# Mutating a nanobody against a helical face of a YkyA family protein

The surface that the nanobody covered was almost entirely helical, with aromatic and aliphatic side chains lying among charged and polar ones. It belonged to a YkyA family protein from Paenibacillus larvae, and the sequence used may be just one domain of that protein.

Target sequence: MEKWKGNIEQRKQLLDQKKTGITQAEERLKGIDSEIGKIKSGELKEKAVKMNQAYQDRIKTFGDLYGAYEKAFEQEEELVKSFEKVPTDLNEIKTKVTSYNDSYQKVNELKNKLNKETDQFNQAKDSLYQSAVKKG

Starting nanobody: EVQLVESGGGLVQAGGSLRLSCVASGITIGNDLNAWYRQPPGNERDWVATILSFIIKEADSVKGRFTVSRDNAKNTLYLQMNSLEPEDTATYYCWDLTYPIWGQGTLVTVSS

Structure prediction before any mutation:
């Protein structure tokens, strides 16, 4: 449960690195349908399709997570600015705290979704590997 | 009764250190927004530092010298003040958004 305290810039840099990885992954996907089409075994082809769909689901979820982090960082910056002076509008601050917390909840939901999709990808990959070894 | 009680203030020479504590009772300060403010003699209350969940932010004038932290098990907010300067002389107040509520303050005097 390690925390990045007071370091929005470092978290933004890590997020930008993940965005670059998403772009590279999307480029690699452009040819994979063609490679799957070359598989002659119906069983292996079906499992390769399933693995590729799980991979594409993960890429989409990475993109959604990137957007959720960007929103959370914006909410964090707005909230911190409200304390540069003694607060005079407490309802405004409470609204900003709620927006910040909602943004973090969305980030956590997408992290959980990504973990599930990673499990699905690993299962599909293992299933394909087992079938390929058996046919060898 | 809902209270925030600051302690740890006192007289210290420039370059010294102090650790302020703010003990909450009647409320839980856990993952809520907490802050330290200070009021120099004859001046308005200025923001010092804020903690919310995983976020810590300090005012530029104290960045690198002051650290805010929270011990949820003790329901206590802390301010570690290092490399103190005469300009840090002020009454220090802790603050919690929930009600909101202020503490009564603890005086810090930094001599040259």
């Amino acid at each position: 449960m390690e925390k990045w305290k007071g370091n929005i810039e470092q978290r933004k840099q890590l997020l930008d690195q993940k965005k670059t990885g998403i772009t590279q992954a999307e480029e690699r996907l452009k040819g994979i349908d063609s490679e799957i089409g070359k598989i002659k075994s119906g069983e292996l082809k079906e499992k390769a399709v399933k693995m590729n769909q799980a991979y594409q689901d993960r890429i989409k979820t990475f993109g959604d997570l990137y957007g959720a982090y960007e929103k959370a960082f914006e909410q964090e910056e707005e909230l911190v600015k409200s304390f540069e002076k003694v607060p005079t509008d407490l309802n405004e601050i409470k609204t900003k705290v709620t927006s910040y917390n909602d943004s973090y909840q969305k980030v956590n939901e997408l992290k959980n979704k990504l973990n599930k999709e990673t499990d699905q990808f690993n299962q599909a990959k293992d299933s394909l590997y087992q079938s390929a070894v058996k046919k060898g | 009764e809902v209270q925030l009680v600051e302690s740890g203030g006192g007289l210290v020479q420039a370059g010294g250190s102090l650790r302020l504590s703010c003990v909450a009772s009647g409320i839980t300060i856990g993952n809520d927004l907490n802050a330290w403010y200070r009021q120099p003699p004859g001046n308005e209350r200025d923001w010092v530092a804020t903690i919310l969940s995983f976020i810590i932010k300090e005012a530029d004038s104290v960045k690198g010298r002051f650290t805010v932290s929270r011990d949820n098990a003790k329901n206590t907010l802390y301010l570690q003040m290092n490399s103190l300067e005469p300009e840090d002389t002020a009454t220090y107040y802790c603050w919690d958004l929930t009600y909101p509520i202020w503490g009564q303050g603890t005086l810090v005097t930094v001599s040259s």

Residues are numbered sequentially along each chain, not by an antibody scheme. Every structure and outcome here was computed, and none was tested in the laboratory. Each trial mutated the best design so far, called the parent, and was compared with it. The first parent, the starting nanobody, could not be placed reliably on the target.

## Trial 1: p.Leu33Pro and p.Phe54Leu

Binder Leu33 in CDR1 became proline and Phe54 in CDR2 became leucine; neither had a known partner on the target. Predicted binding stayed about the same, and the parent was kept. The variant's position was also uncertain.

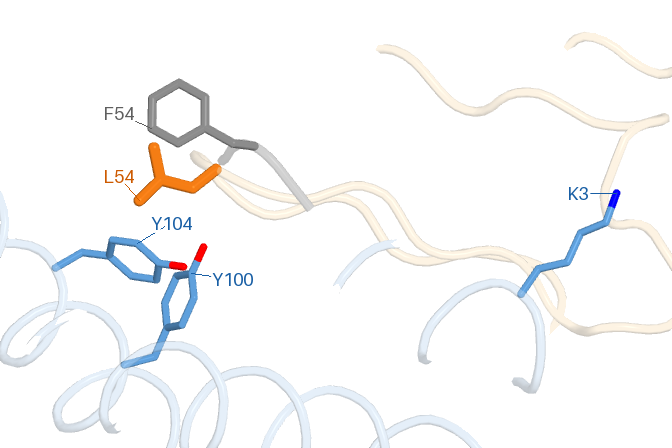
The p.Phe54Leu site, with the old side chain in gray, the new one in orange, and target Lys3, Tyr100 and Tyr104 in blue. These views use one predicted model apiece and draw its polar contacts as dashes; only those that persist from model to model count as bonds in the text.

## Trial 2: p.Leu97Trp

In CDR3, Leu97, also without defined contacts, was enlarged to tryptophan. The variant was predicted to bind worse and was dropped. The indole may have been too bulky, but no dependable pose supported that guess.

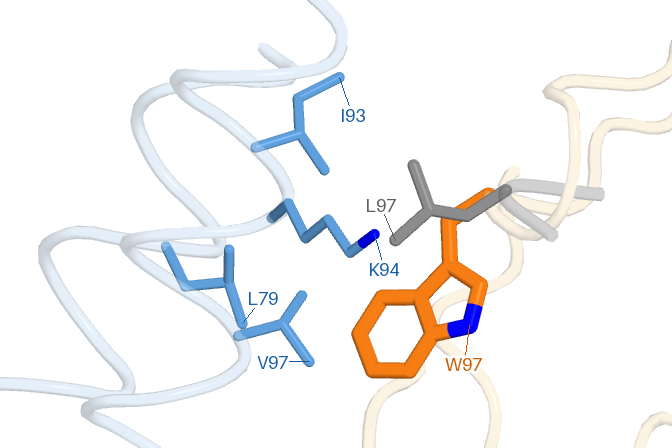
The p.Leu97Trp site with target Leu79, Ile93, Lys94 and Val97.

## Trial 3: p.Phe54Arg and p.Ile55Thr

Two hydrophobic CDR2 neighbours with no assigned partners became a charged arginine and a small, polar threonine. This made little difference to predicted binding, so the parent stayed. The nanobody still had no settled position.

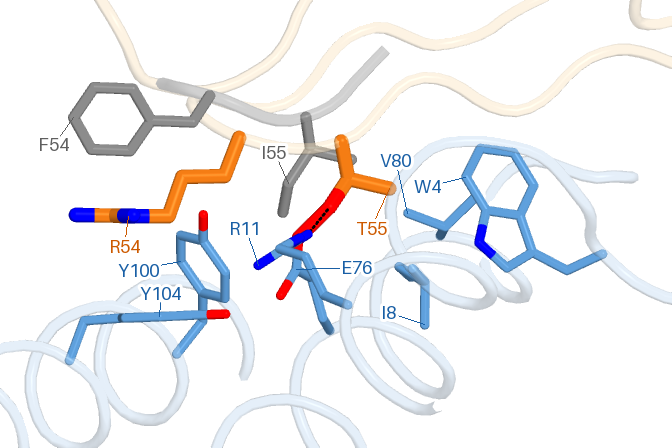
Mutations p.Phe54Arg and p.Ile55Thr with target Trp4, Ile8, Arg11, Glu76, Val80, Tyr100 and Tyr104.

## Trial 4: p.Leu33Phe and p.Phe54Tyr

Binder Leu33 became aromatic and Phe54 gained a hydroxyl, both at positions with undefined contacts. The variant was predicted to bind about as well as the parent, which was retained. The placement remained ambiguous.

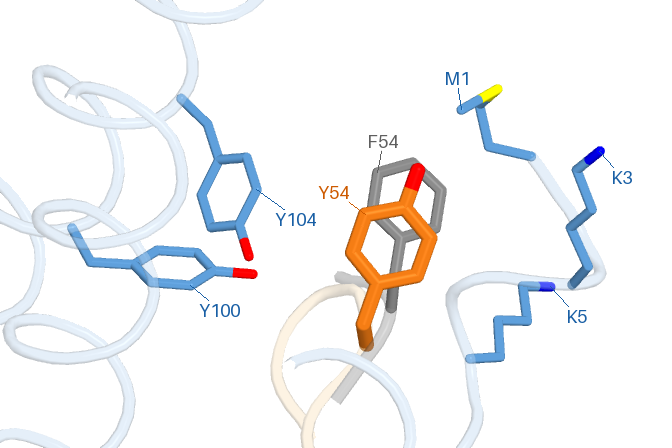
The p.Phe54Tyr site with target Met1, Lys3, Lys5, Tyr100 and Tyr104.

## Trial 5: p.Leu52Asp

Leu52 in CDR2, its surroundings unknown, was exchanged for aspartate. Binding was predicted to be worse, and the mutation was discarded. A carboxylate is costly to bury, but neither structure was reliable enough to say whether that happened here.

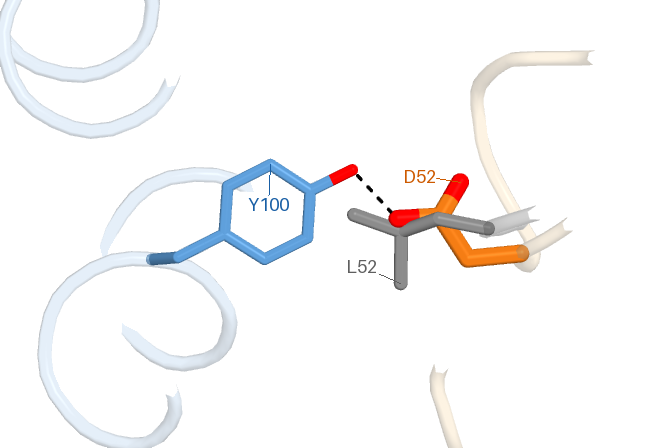
The p.Leu52Asp site with target Tyr100, the parent laid onto the variant's pose.

## Trial 6: p.Leu33Val, p.Phe54His and p.Leu97Ala

The leucines in CDR1 and CDR3 were shortened, and the CDR2 phenylalanine became a more polar histidine. None had established contacts. The prediction was essentially unchanged and the parent stood, with still no clear interface to interpret.

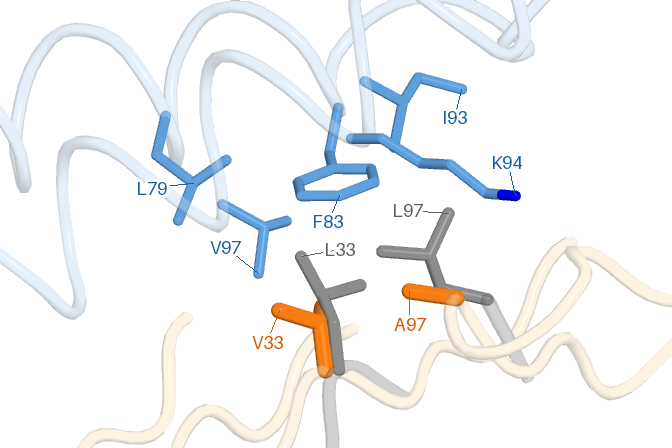
Mutations p.Leu33Val and p.Leu97Ala with target Leu79, Phe83, Ile93, Lys94 and Val97.

## Trial 7: p.Ile56Thr, p.Leu97Ala and p.Pro100Asp

Ile56 in CDR2 became threonine, while Leu97 and Pro100 in CDR3 became alanine and aspartate, all without known partners beforehand. Predicted to bind worse, the variant was set aside. It had lost hydrophobic surface, but its doubtful pose offered no specific cause.

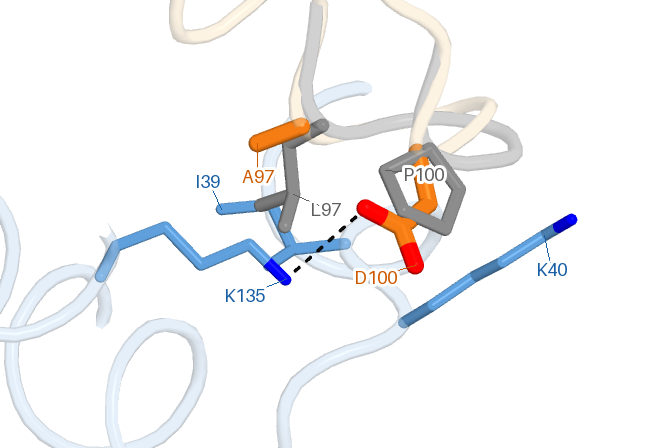
Mutations p.Leu97Ala and p.Pro100Asp with target Ile39, Lys40 and Lys135, the parent laid onto the variant's pose.

## Trial 8: p.Ile55Leu

Ile55 in CDR2, with no defined contacts, was swapped for its isomer leucine. The variant was predicted to bind better and became the parent. The nanobody now had a credible pose, with Leu55 resting against target Glu76, Leu79, Val80, Phe83 and Tyr100. Since size and hydrophobicity hardly changed, shape was the likely cause: leucine branches one carbon farther from the backbone and may have fitted this largely nonpolar patch more easily.

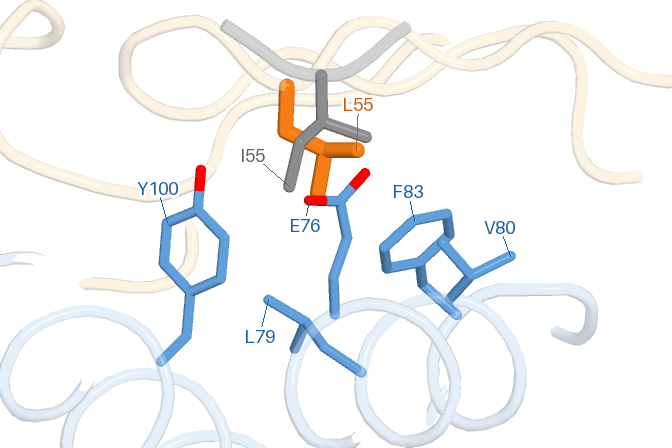
The p.Ile55Leu site with target Glu76, Leu79, Val80, Phe83 and Tyr100.

## Trial 9: p.Thr98Ala and p.Pro100Asp

Both mutations fell in CDR3, where Thr98 made a backbone hydrogen bond to target Lys94 and Pro100 lay against target Leu90. Predicted binding improved, and both were carried forward. Ala98 kept the hydrogen bond and Asp100 still touched Leu90, so the contacts did not explain the gain. An acid near the lysine or a less constrained loop might have helped, but neither mutation was tested alone.

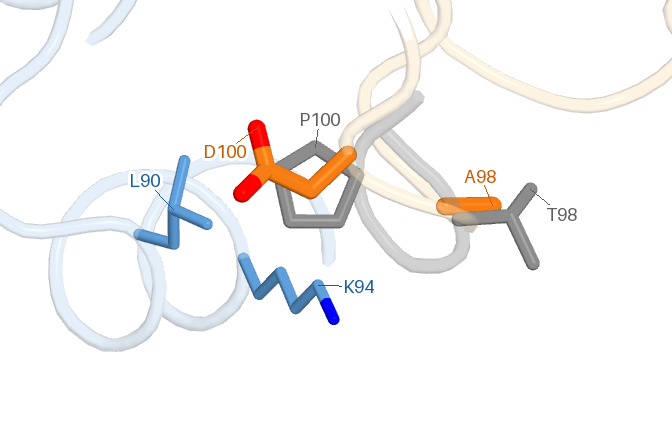
Mutations p.Thr98Ala and p.Pro100Asp with target Leu90 and Lys94.

## Trial 10: p.Leu33Val, p.Ser53Arg and p.Leu97Ala

In the parent, Leu33 leaned on target Phe83, Ser53 grazed target Asn101, and Leu97 sat against target Ile93 and Lys94. With both leucines shortened and the CDR2 serine replaced by arginine, the nanobody was predicted to bind far worse and was rejected. It lost its defined pose, perhaps because two hydrophobic contacts were cut back at once, although the arginine could also have contributed.

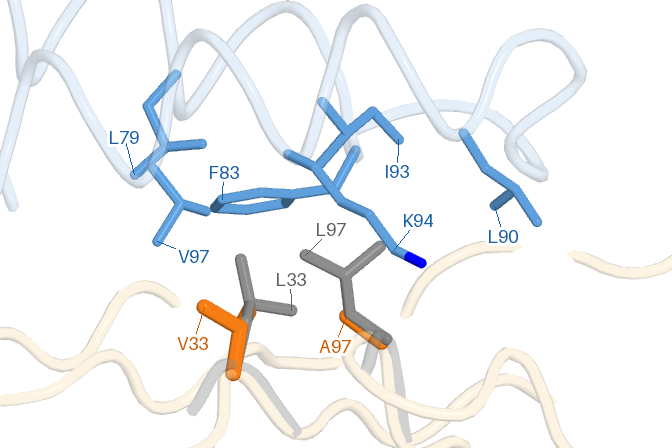
Mutations p.Leu33Val and p.Leu97Ala laid onto the parent's pose, with target Leu79, Phe83, Leu90, Ile93, Lys94 and Val97.

## Trial 11: p.Leu33Val and p.Leu97Ala

The same leucines, which met target Phe83, Ile93 and Lys94, were shortened while binder Ser53 was left alone. Again binding was predicted to be far worse, and the parent stayed. No reliable pose remained, so the two truncations were enough to do the damage without the arginine.

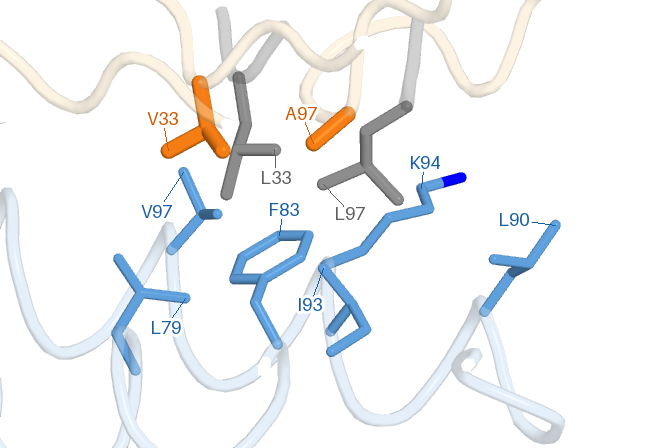
Mutations p.Leu33Val and p.Leu97Ala with target Leu79, Phe83, Leu90, Ile93, Lys94 and Val97.

## Trial 12: p.Ser53Arg and p.Leu97Ala

This pairing spared binder Leu33, changing the serine beside target Asn101 and the leucine on target Ile93 and Lys94. It too was predicted to bind far worse and was dropped, its placement uncertain. All three losses on this parent shared p.Leu97Ala, suggesting that Leu97 anchored this pose, though that mutation was never made by itself.

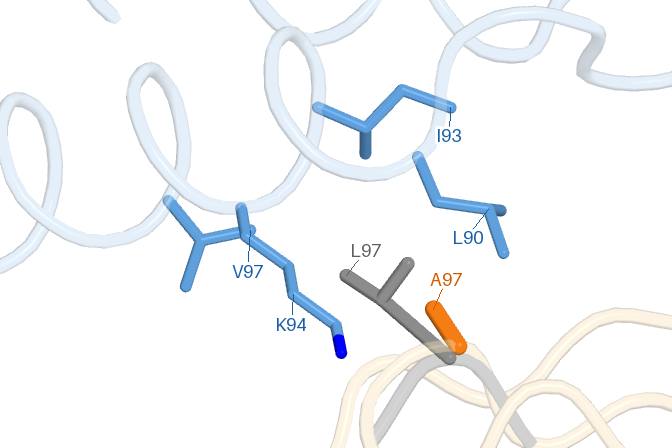
The p.Leu97Ala site laid onto the parent's pose, with target Leu90, Ile93, Lys94 and Val97.

## Trial 13: p.Leu33Val and p.Asn34Leu

Within CDR1, valine replaced the leucine on target Phe83, and leucine replaced Asn34, which had no consistent target contact. The prediction was for worse binding, so the parent was kept. The pose held, however: Val33 touched target Phe83 and Val97, binder Trp95 picked up Phe83, and Leu34 found no lasting partner. The added contacts did not account for the decline.

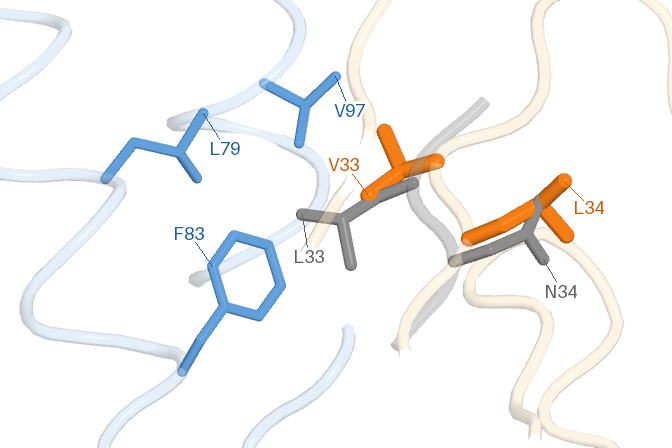
Mutations p.Leu33Val and p.Asn34Leu with target Leu79, Phe83 and Val97.

## Trial 14: p.Leu33Val, p.Lys57Ile and p.Leu97Ala

The leucines facing target Phe83, Ile93 and Lys94 were shortened again, and Lys57 in CDR2, which lay on target Val80, became isoleucine. This variant was predicted to bind far better, and all three mutations passed into the new parent.

The nanobody shifted on the target. Ile57 packed against target Trp4, Val80 and Phe83, Val33 against target Phe83, Val97 and Tyr100, and Ala97 against target Val97. Binder Phe54 gained a backbone hydrogen bond to target Asn7, which Leu55 now also touched. Framework Tyr37 moved onto target Thr88, giving up Val86, Pro87 and a hydrogen bond to the Phe83 backbone.

Only p.Lys57Ile separated this variant from that of trial 11, so it made the difference in this background. A branched hydrocarbon probably suited the nonpolar patch better than a charged lysine, favoring a pose that accommodated the shorter side chains. Whether the truncations themselves helped was not established.

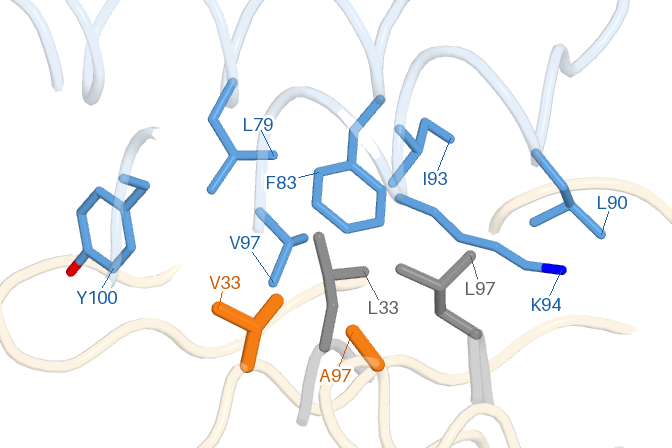
Mutations p.Leu33Val and p.Leu97Ala with target Leu79, Phe83, Leu90, Ile93, Lys94, Val97 and Tyr100.

## Trial 15: p.Val33Ala and p.Phe54Tyr

Binder Val33, set among target Phe83, Val97 and Tyr100, was cut to alanine. Phe54, which lay against target Arg11 and Tyr104 and made the backbone hydrogen bond to Asn7, became tyrosine. Far worse binding was predicted, and the pair was rejected. The variant could not be placed with confidence. Alanine may have left a cavity, or the new hydroxyl may have fitted poorly; the trial could not separate the two.

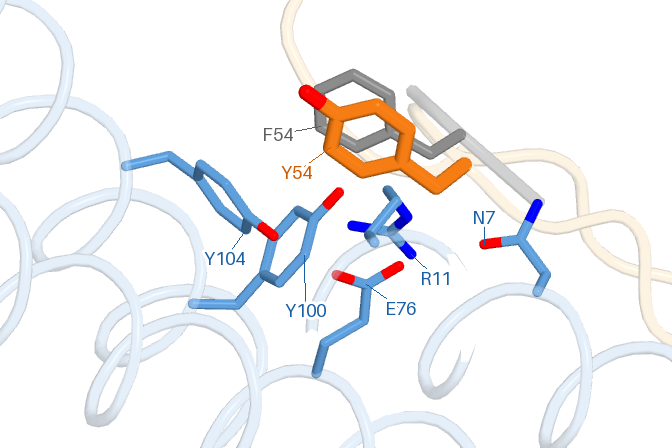
The p.Phe54Tyr site laid onto the parent's pose, with target Asn7, Arg11, Glu76, Tyr100 and Tyr104.

## Trial 16: p.Leu55Ser

Serine replaced binder Leu55, which now contacted target Trp4, Asn7, Ile8 and Glu76. The variant was predicted to bind worse, so leucine stayed. Ser55 formed a hydrogen bond to Glu76 but lost the packing. That bond, made in competition with water, probably could not repay the loss of buried hydrophobic surface.

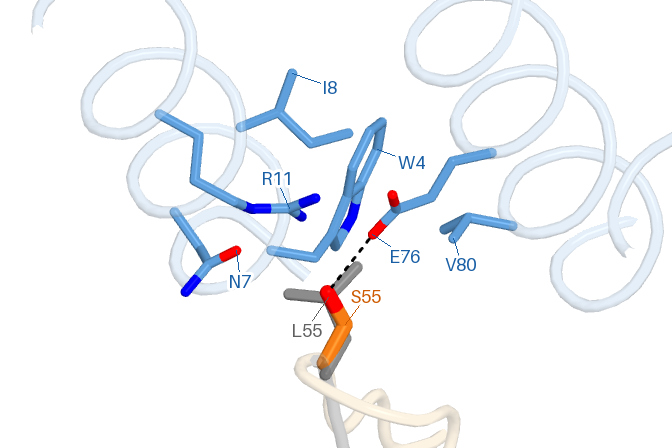
The p.Leu55Ser site with target Trp4, Asn7, Ile8, Arg11, Glu76 and Val80.

## Trial 17: p.Leu52Pro and p.Phe54Met

Binder Leu52, only brushing target Glu76, Leu79, Val80 and Tyr100, became proline, and methionine replaced the Phe54 ring on target Arg11 and Tyr104. The variant was predicted to bind far worse and was discarded. No trustworthy pose emerged. Proline could have distorted CDR2, and flexible methionine may have been a poor substitute for a flat ring.

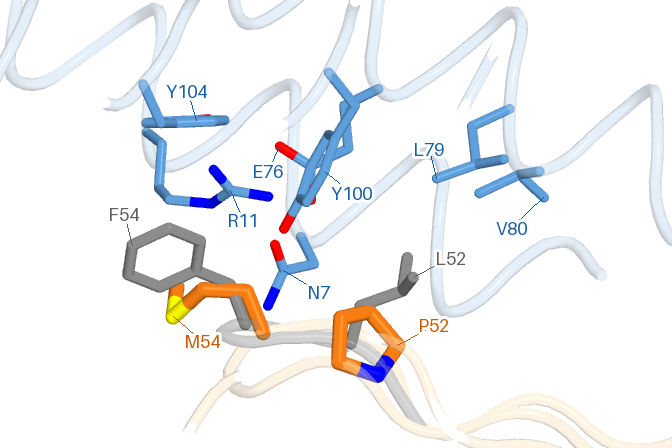
Mutations p.Leu52Pro and p.Phe54Met laid onto the parent's pose, with target Asn7, Arg11, Glu76, Leu79, Val80, Tyr100 and Tyr104.

## Trial 18: p.Asn34Leu and p.Ser53Arg

Binder Asn34, still without a steady partner, became leucine, and Ser53, just within reach of target Tyr100, became arginine. Together they were predicted to improve binding, and both were kept. Arg53 lay against target Tyr100 and Tyr104 and made a backbone hydrogen bond to Tyr100. Leu34 stayed clear of the target, while binder Ala35 gained contact with target Phe83 and Leu52 settled onto target Leu79. Arginine's long chain and flat guanidinium suit tyrosine rings, but Leu34 may have helped indirectly, so the credit belonged to the pair.

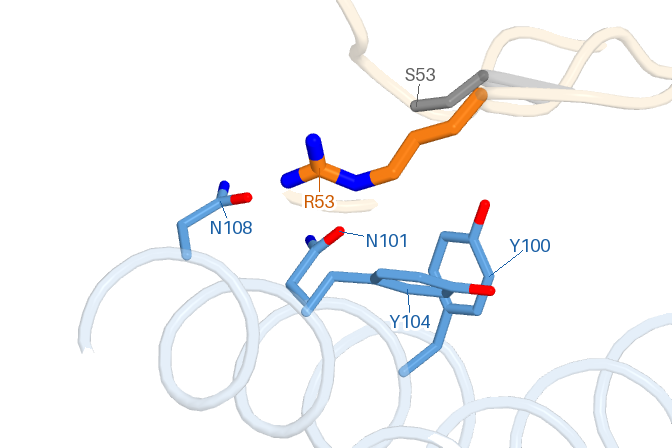
The p.Ser53Arg site with target Tyr100, Asn101, Tyr104 and Asn108.

## The resulting nanobody

The best design came from trial 18: EVQLVESGGGLVQAGGSLRLSCVASGITIGNDVLAWYRQPPGNERDWVATILRFLIIEADSVKGRFTVSRDNAKNTLYLQMNSLEPEDTATYYCWDAAYDIWGQGTLVTVSS

It carried p.Leu33Val, p.Asn34Leu, p.Ser53Arg, p.Ile55Leu, p.Lys57Ile, p.Leu97Ala, p.Thr98Ala and p.Pro100Asp. It was predicted to bind far better than the starting nanobody, through a confidently modelled interface.

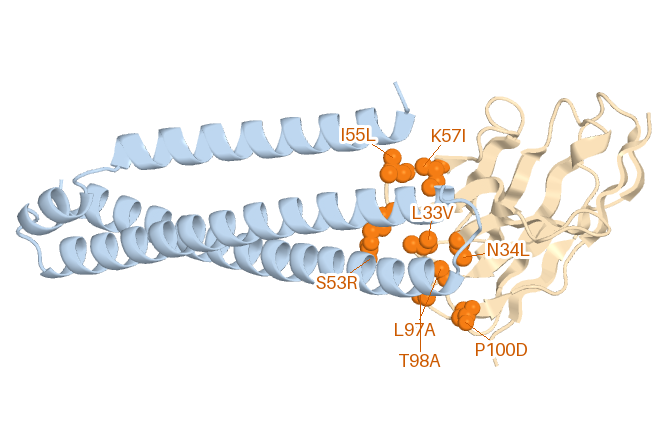
The whole complex, with the target pale blue, the binder pale orange and the side chains that differ from the start as orange spheres.

## What this target wants from a binder

The predictions favored a hydrophobic cover for target Phe83, supplied by binder Val33, Ala35, Trp47, Thr50, Ile57 and Trp95. The clearest preferences were aliphatic and lay in CDR2: isoleucine over lysine at position 57, facing target Trp4, Val80 and Phe83, and leucine at 55, facing target Trp4 and Ile8. Flat groups occupied the neighbouring surface, with binder Arg53 on target Tyr100 and Tyr104, and Phe54 on target Arg11 and Tyr104. At the other side, binder Trp95 and Trp102 covered target Leu90, and binder Asp100 formed a salt bridge with target Lys94.

The predictions disfavored trading the packing at binder position 55 for a small polar side chain. They also went against aspartate at 52 and tryptophan at 97 in the starting design, and later against Ala33 with Tyr54 and Pro52 with Met54. Shortening binder residues 33 and 97 together was favored only alongside Ile57, so the side chain size that suited one loop appeared to depend on how the others seated the nanobody.